The binder, an antibody Fv, covers a patch of β-strands and neighboring loops on an Hsp20/alpha crystallin family protein from Halosimplex. This surface mixes aromatic and aliphatic side chains with charges of both signs. All structures and outcomes here are computer predictions, and none has been measured.

Target: MTQHPDHDVELYRDDGVYRVFVDLPGFDPEEIDVAWVHHRLTVSARRTGGPGSSRVFDHEVNVPRAVDTEAITATYREGVLDVELPVDPGESPPGRRIEIEK

Starting binder: VH: EVQLVESGAEVKKPGSSVKVSCMASGGSFRISRVSWVRQAPGQGLEWMGGIPRFRGPANYAQKFQGRVTITADASTSTVYMELSSLRSEDTAVYYCAREKLWASDDTDHYYLDVWGQGTTVTVSS VL: QSALTQPASLSGSPGQSITISCSGSSSNNIDGNAVSWYQQHPGKAPKLIIYDVSKRPSGVSDRLSGSKSGTTASLTISGLQAEDEADYYCSSDEDSRTFVFGGGTKLTVL

Structure prediction before any mutation:
Amino acid sequence: MTQHPDHDVELYRDDGVYRVFVDLPGFDPEEIDVAWVHHRLTVSARRTGGPGSSRVFDHEVNVPRAVDTEAITATYREGVLDVELPVDPGESPPGRRIEIEK
Amino acid sequence: EVQLVESGAEVKKPGSSVKVSCMASGGSFRISRVSWVRQAPGQGLEWMGGIPRFRGPANYAQKFQGRVTITADASTSTVYMELSSLRSEDTAVYYCAREKLWASDDTDHYYLDVWGQGTTVTVSS
Amino acid sequence: QSALTQPASLSGSPGQSITISCSGSSSNNIDGNAVSWYQQHPGKAPKLIIYDVSKRPSGVSDRLSGSKSGTTASLTISGLQAEDEADYYCSSDEDSRTFVFGGGTKLTVL
């Protein structure tokens, strides 16, 4: 069970799609790295115009449901990273009915 | 720490409109989602609508559809609620509140974690 | 009016435990949804005290606890104190991003 931080990252869900918004003003898209690893969306950003280019943002968002990883998309507009993560249509919570003996 | 600050009290005549603002301080409002909730004197809380900023347009409770418009201004980190065709029954305190999502294995749950101080709107002849 | 039903008022003495119920209907079924609770003192804005049925935000006393069974959610306040005198609202989100509130419970401590 996971939750994103309050101020720079927001997680939403609409109609079978998770969306992650990251407030990342002042970067070029090539300075932002977005990856999906297992159940986590990772977002990092680094400045390339300074001495010794370094990572200045790094965050992980856990998404507890199965995601269609081949359908993940990302756009960066007006300083906001917008990642769309469709829920896998076949996903359901793992579980089965346990029969109770008399 | 995020705080939501609403515009000041309004006195309005029936048939007019009111526009209440909600501005965040102490945090980014650009990606936050905001609900509007009102409370008439001596009454309970009533959800009016909200704006899911990066998903599309605002959505509204059916009771207010057609009379309420919720908008956001990214450049000023401000959300607005405008209620038109005011009636005396619209006399209430109007709250803005930040929406949050808690996602789990079983359920997704939206809740209102930070509230503005409220804006009193009085509609009288 | 409200799809979530709460008792209109409850009272208790200091030190007692009290439980406020919030019951859904089949059309506003709490059974499949989480519930949040809000506390409102007179003249003040509501304050989130419980989310996701039983979770407390930072700064909320552990005397307040939440639970759910079937179509009923419950808020329990143990060790009742004068400052617990307030109005309490349960809420559930219906559909995608629509919220509904219970009618509210006025808690009196005496």

Binder residues carry H: for the heavy chain or L: for the light chain, and target residues have no prefix. Numbering runs sequentially along each chain. Each mutant is built on and compared with the reference, the best design so far, which is initially the starting binder.

## H:A103V

What happens when H:A103V puts a branched side chain in CDR-H3?

The modelled interface improves. Valine keeps alanine's contact with P64, while H:L101 reaches Y18 and both H:S104 and H:T107 gain backbone hydrogen bonds to R65. The extra nonpolar bulk may seat the loop better, outweighing the lost contacts of H:I31 with Y12 and H:F54 with F21. This mutant becomes the reference.

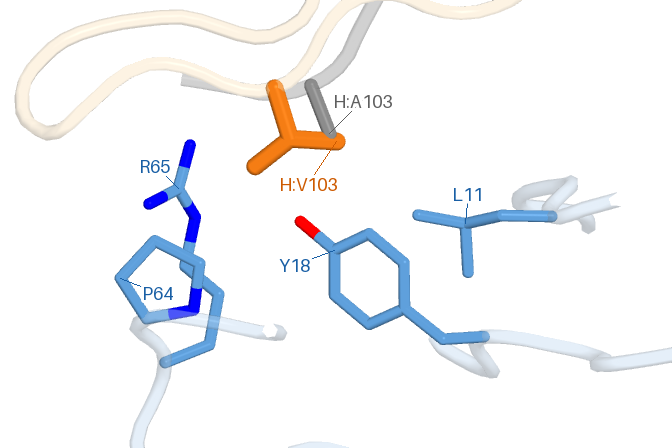
H:A103V near L11, Y18, P64 and R65, with the old side chain gray, the new one orange and target residues blue. Dashes in these pictures mark polar contacts in a single prediction; the discussion ignores those that don't recur across predictions.

## H:R30S+H:F54V+L:R97S

How does the binder fare with three smaller side chains, H:R30S+H:F54V+L:R97S?

Predicted binding is about the same, so the reference stays. The salt bridges from H:R30 to D23 and from L:R97 to D14 disappear. The pose shifts, H:V54 meets F21 where phenylalanine met E78 and V80, and H:L101 picks up R13. Neither bridge looks essential, although the rearrangement may mask individual costs.

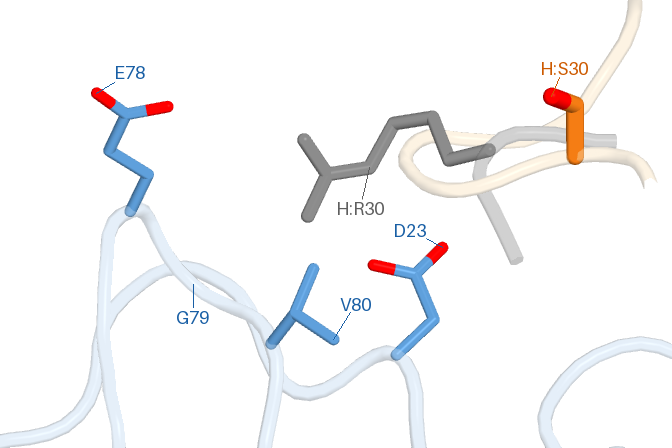
H:R30S with D23, E78, G79 and V80.

## H:D108R

What follows from the charge reversal H:D108R in CDR-H3?

It brings a large predicted loss and is discarded. The aspartate formed salt bridges with R13 and R65 and a hydrogen bond with Y18. The mutant cannot be placed reliably on the target, probably because a long, positive side chain now faces two arginines.

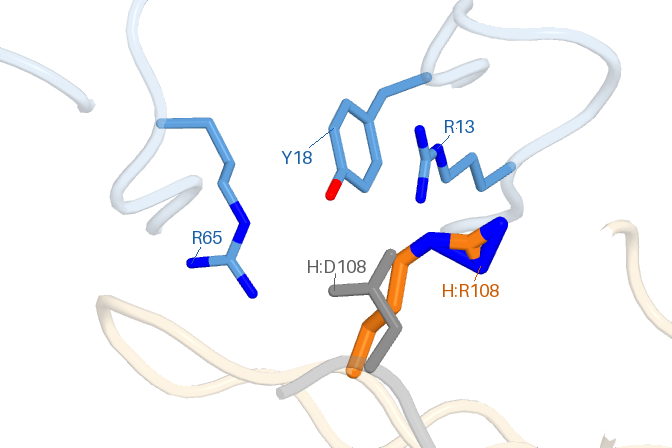
H:D108R laid onto the reference pose, with R13, Y18 and R65.

## H:G27M+H:S28H+H:S32Y

What does enlarging three CDR-H1 residues, H:G27M+H:S28H+H:S32Y, do?

The calculation shows no clear preference, and the reference stands. The original residues only grazed the target. Now H:H28 lies against H7, D8 and D23, hydrogen bonding to the last, and H:Y32 rests on E10, while H:M27 finds no lasting partner. More contact need not mean stronger predicted binding.

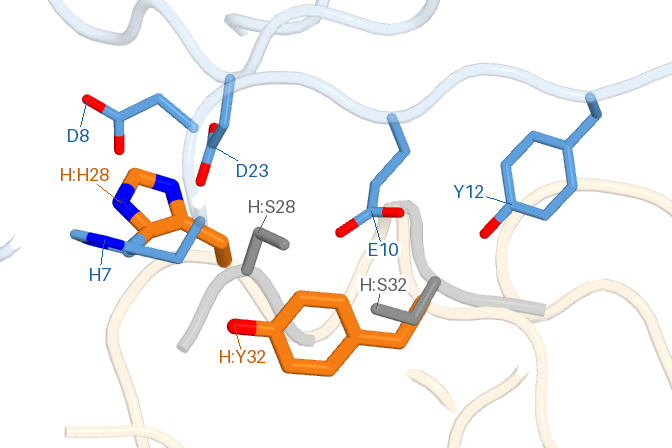
H:S28H and H:S32Y with H7, D8, E10, Y12 and D23.

## H:I31Y

How does an aromatic ring in CDR-H1, H:I31Y, compare?

The modelled interaction is essentially unchanged, and the change is not kept. Isoleucine touched D8, V9, E10, F21, D23 and V80. Tyrosine retains only F21 and V80, and H:R30 loses its hydrogen bond to the E78 backbone. The two retained hydrophobic partners may be the ones that matter most.

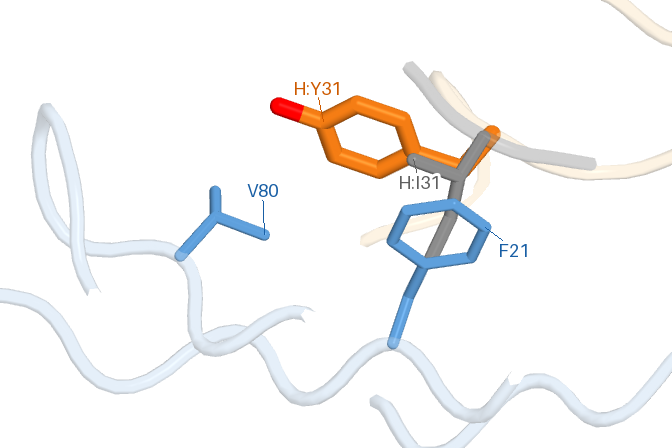
H:I31Y with F21 and V80, the old binder laid onto the new pose.

## H:D105S

What comes of removing a negative charge from CDR-H3 with H:D105S?

There is neither a predicted gain nor a loss, so the reference remains. Aspartate only brushed P64 and R65, and serine makes a backbone hydrogen bond to R65. The charge here appears to contribute little.

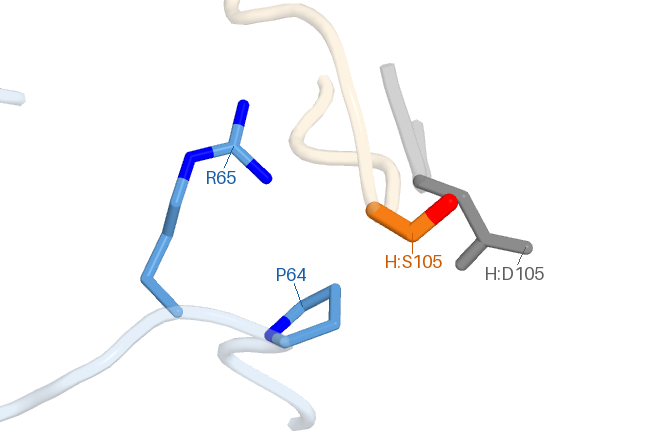
H:D105S beside P64 and R65.

## H:R30N

What is the effect of H:R30N, a neutral amide in CDR-H1?

The mutant is about as good a predicted binder as the reference, which it does not replace. Arginine's salt bridge to D23 and hydrogen bond to the E78 backbone give way to a faint contact with D23. This single change supports the view that the bridge is dispensable.

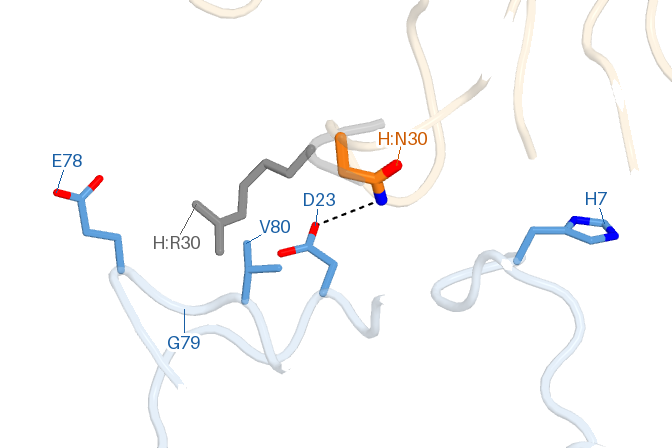
H:R30N with H7, D23, E78, G79 and V80.

## H:S28E+H:R30S+H:E99K

How does H:S28E+H:R30S+H:E99K, which redistributes heavy-chain charge, perform?

The modelled interface deteriorates sharply, and the mutant is dropped. No dependable binding arrangement emerges. Previously H:S28 skimmed H7, H:R30 paired with D23, and H:E99 had no stable target partner. Since losing H:R30 was tolerated before, suspicion falls on the new charges. Glutamate could be repelled by D8 and D23, or lysine could disturb CDR-H3, but the effects cannot be separated.

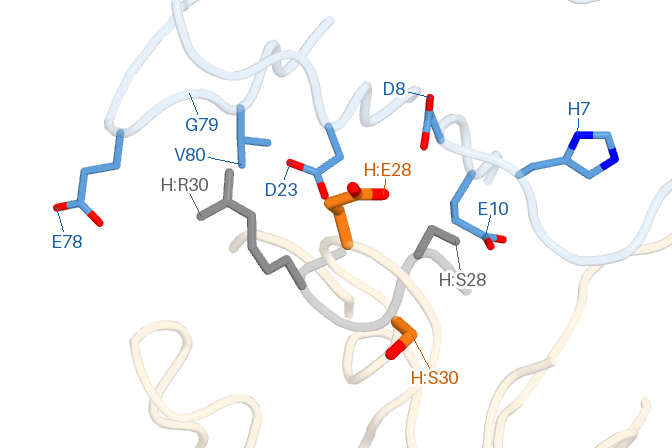
H:R30S and H:S28E laid onto the reference pose, with H7, D8, E10, D23, E78, G79 and V80.

## H:L101E

What happens when H:L101E places an acid in CDR-H3?

The result is a far poorer predicted binder, with no trustworthy placement, and it is set aside. Leucine nestled against L11, Y12 and Y18. A carboxylate there would likely sacrifice hydrophobic contact and be costly to strip of water.

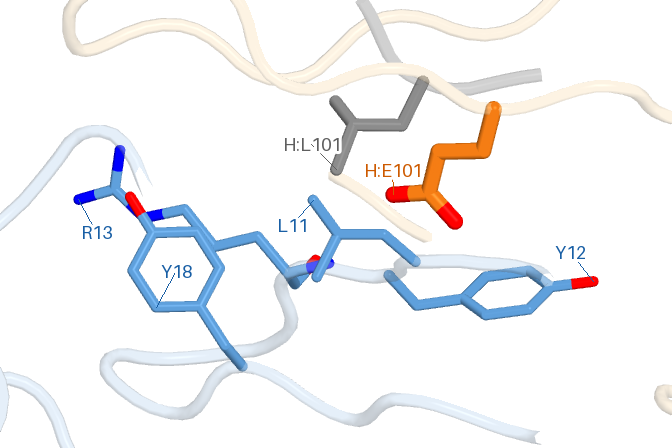
H:L101E with L11, Y12, R13 and Y18.

## H:R55L

What does H:R55L, an exchange of arginine for leucine in CDR-H2, do?

The modelled interaction gets stronger. Arginine sat close to the like charge of R19, whereas leucine fits against Y12, D14, R19 and F21. H:I31 also regains its backbone hydrogen bond to Y12, and H:F54 its contact with F21. Relieved repulsion and added nonpolar contact probably both help. The change joins H:A103V in the reference.

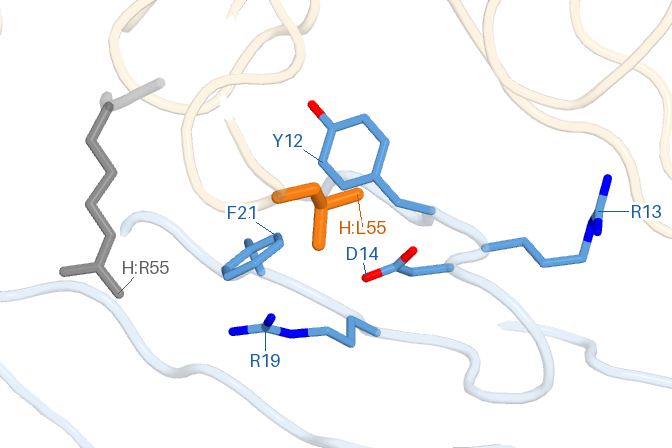
H:R55L with Y12, R13, D14, R19 and F21, the old binder laid onto the new pose.

## H:I31V+H:D108L+L:S96K

How does H:I31V+H:D108L+L:S96K, spread over three loops, turn out?

It is strongly disfavored by the calculation and goes no further. The complex has no convincing geometry. The changes shorten the well-connected H:I31, remove the acid pairing with R13 and R65, and add a positive charge where L:S96 had no persistent contact. Losing H:D108 is a plausible cause, given the result with arginine there, but the other changes may contribute.

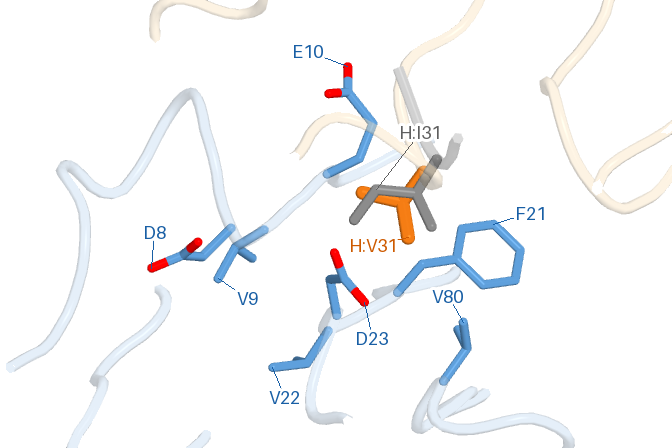
H:I31V with D8, V9, E10, F21, V22, D23 and V80.

## L:D93E

What does one extra methylene in CDR-L3, L:D93E, do?

It gives a predicted gain. Aspartate had no regular target contact, but glutamate forms a salt bridge with R13, presumably thanks to its longer reach. H:Y110 now leans on R13 too, L:S96 makes a backbone hydrogen bond to it, and H:V103 meets L11. The change is carried into the reference.

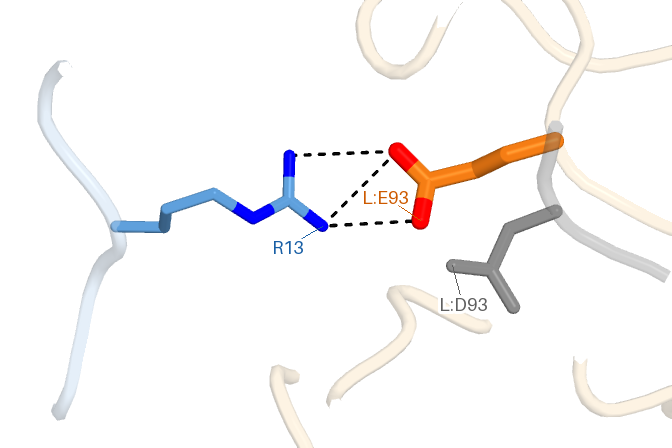
L:D93E beside R13.

## H:P52F

How does trading proline for phenylalanine in CDR-H2, H:P52F, play out?

Predicted binding holds level, leaving the reference in place. Proline did not engage the target, while the new ring meets Y12 and F21. Among other shifts, H:R53 gains a salt bridge to E78 and H:S32 loses a hydrogen bond to E10. The contacts do not explain why these additions bring no benefit.

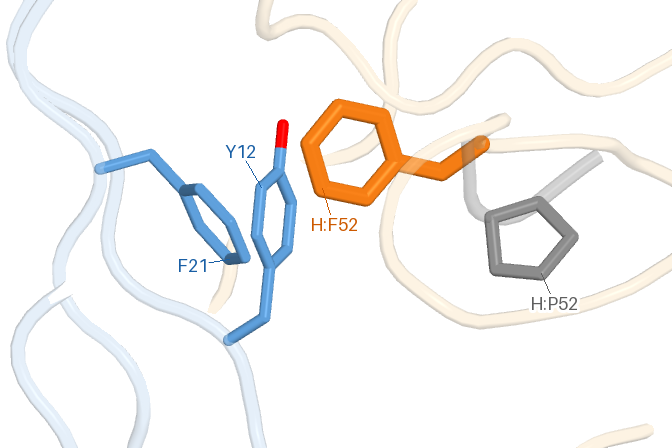
H:P52F with Y12 and F21.

## H:D106S

What results from the CDR-H3 change H:D106S?

The modelled interface is no better or worse, and the change is not adopted here. Both residues make only glancing contact with R65, and L:S96 loses its backbone hydrogen bond to R13. An acid that is merely near an arginine seems to add little.

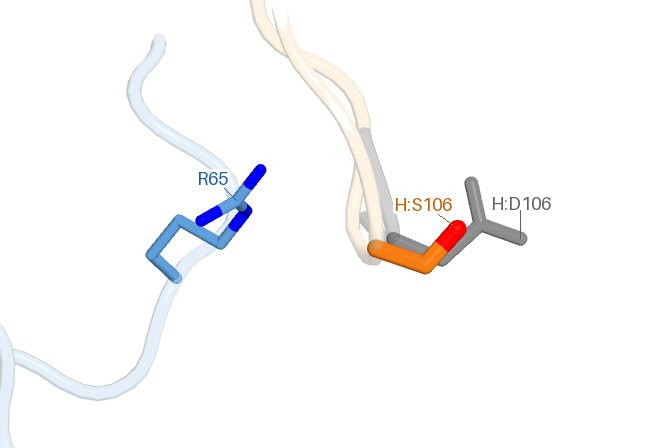
H:D106S beside R65.

## H:F29L+H:D105E+H:D106S

What about the combination H:F29L+H:D105E+H:D106S?

This mutant is favored by the calculation and becomes the reference. H:E105 rests against P64 and makes a backbone hydrogen bond to R65, both of which aspartate only brushed. H:S106 still just skims R65, heavy-chain position 29 stays clear of the target, and H:S28 loses a hydrogen bond to D23. H:D106S alone made no difference, so the other changes or their combination probably matter, but no single one can be credited.

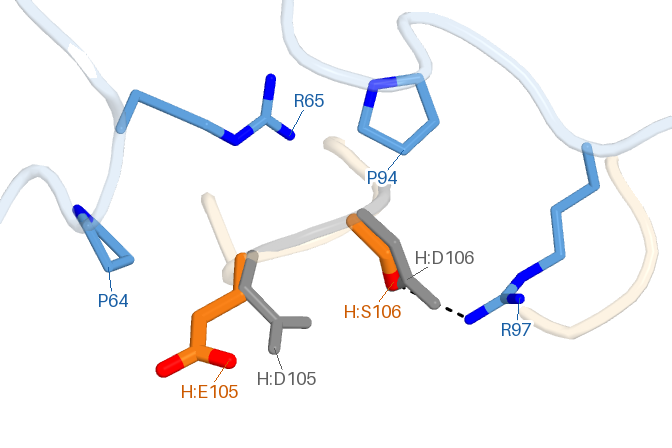
H:D105E and H:D106S with target residues P64, R65, P94 and R97, the old binder laid onto the new pose.

## H:T107N

What does the polar exchange H:T107N in CDR-H3 do?

The modelled interaction stays about as strong, and the reference is retained. Both residues make a backbone hydrogen bond to R65, which may explain why the side chain matters little. H:F54 gains a contact with V80, to no evident advantage.

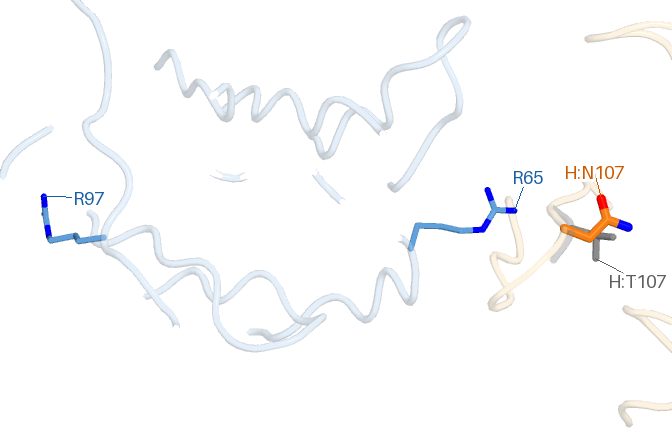
H:T107N with target residues R65 and R97.

## What this target wants

The best design carries H:F29L+H:R55L+H:A103V+H:D105E+H:D106S+L:D93E and is a far better predicted binder than the starting antibody.

Final binder: VH: EVQLVESGAEVKKPGSSVKVSCMASGGSLRISRVSWVRQAPGQGLEWMGGIPRFLGPANYAQKFQGRVTITADASTSTVYMELSSLRSEDTAVYYCAREKLWVSESTDHYYLDVWGQGTTVTVSS VL: QSALTQPASLSGSPGQSITISCSGSSSNNIDGNAVSWYQQHPGKAPKLIIYDVSKRPSGVSDRLSGSKSGTTASLTISGLQAEDEADYYCSSEEDSRTFVFGGGTKLTVL

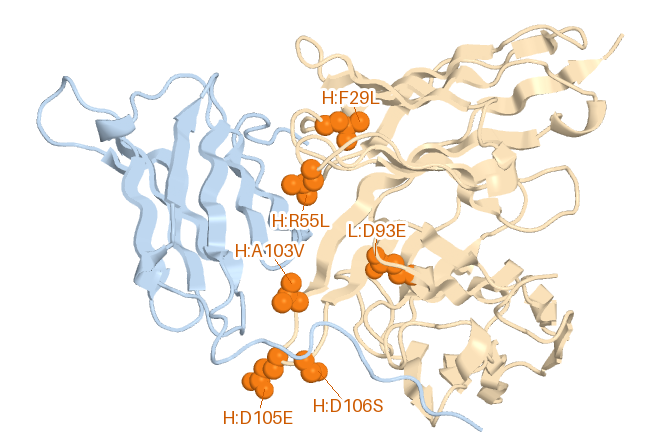
The final complex, with the target pale blue, the binder pale orange and side chains that differ from the start as orange spheres.

The predictions favor nonpolar side chains over the target's hydrophobic strand residues: H:L101 on L11, Y12 and Y18, H:V103 between L11 and P64, and H:L55 against Y12 and F21. H:I31 covers F21 and V80, where tyrosine also serves. They favor acids that reach R13, namely H:D108, which also hydrogen bonds to Y18, and L:E93. R65 is held largely by backbone hydrogen bonds from CDR-H3, with some freedom of side chain at heavy-chain positions 105 to 107.

The calculation disfavors arginine in place of H:D108, an acid in place of H:L101, and a positive charge facing R19. It is largely indifferent to the H:R30 salt bridge and to the extra contacts from larger residues at heavy-chain positions 28, 32 and 52.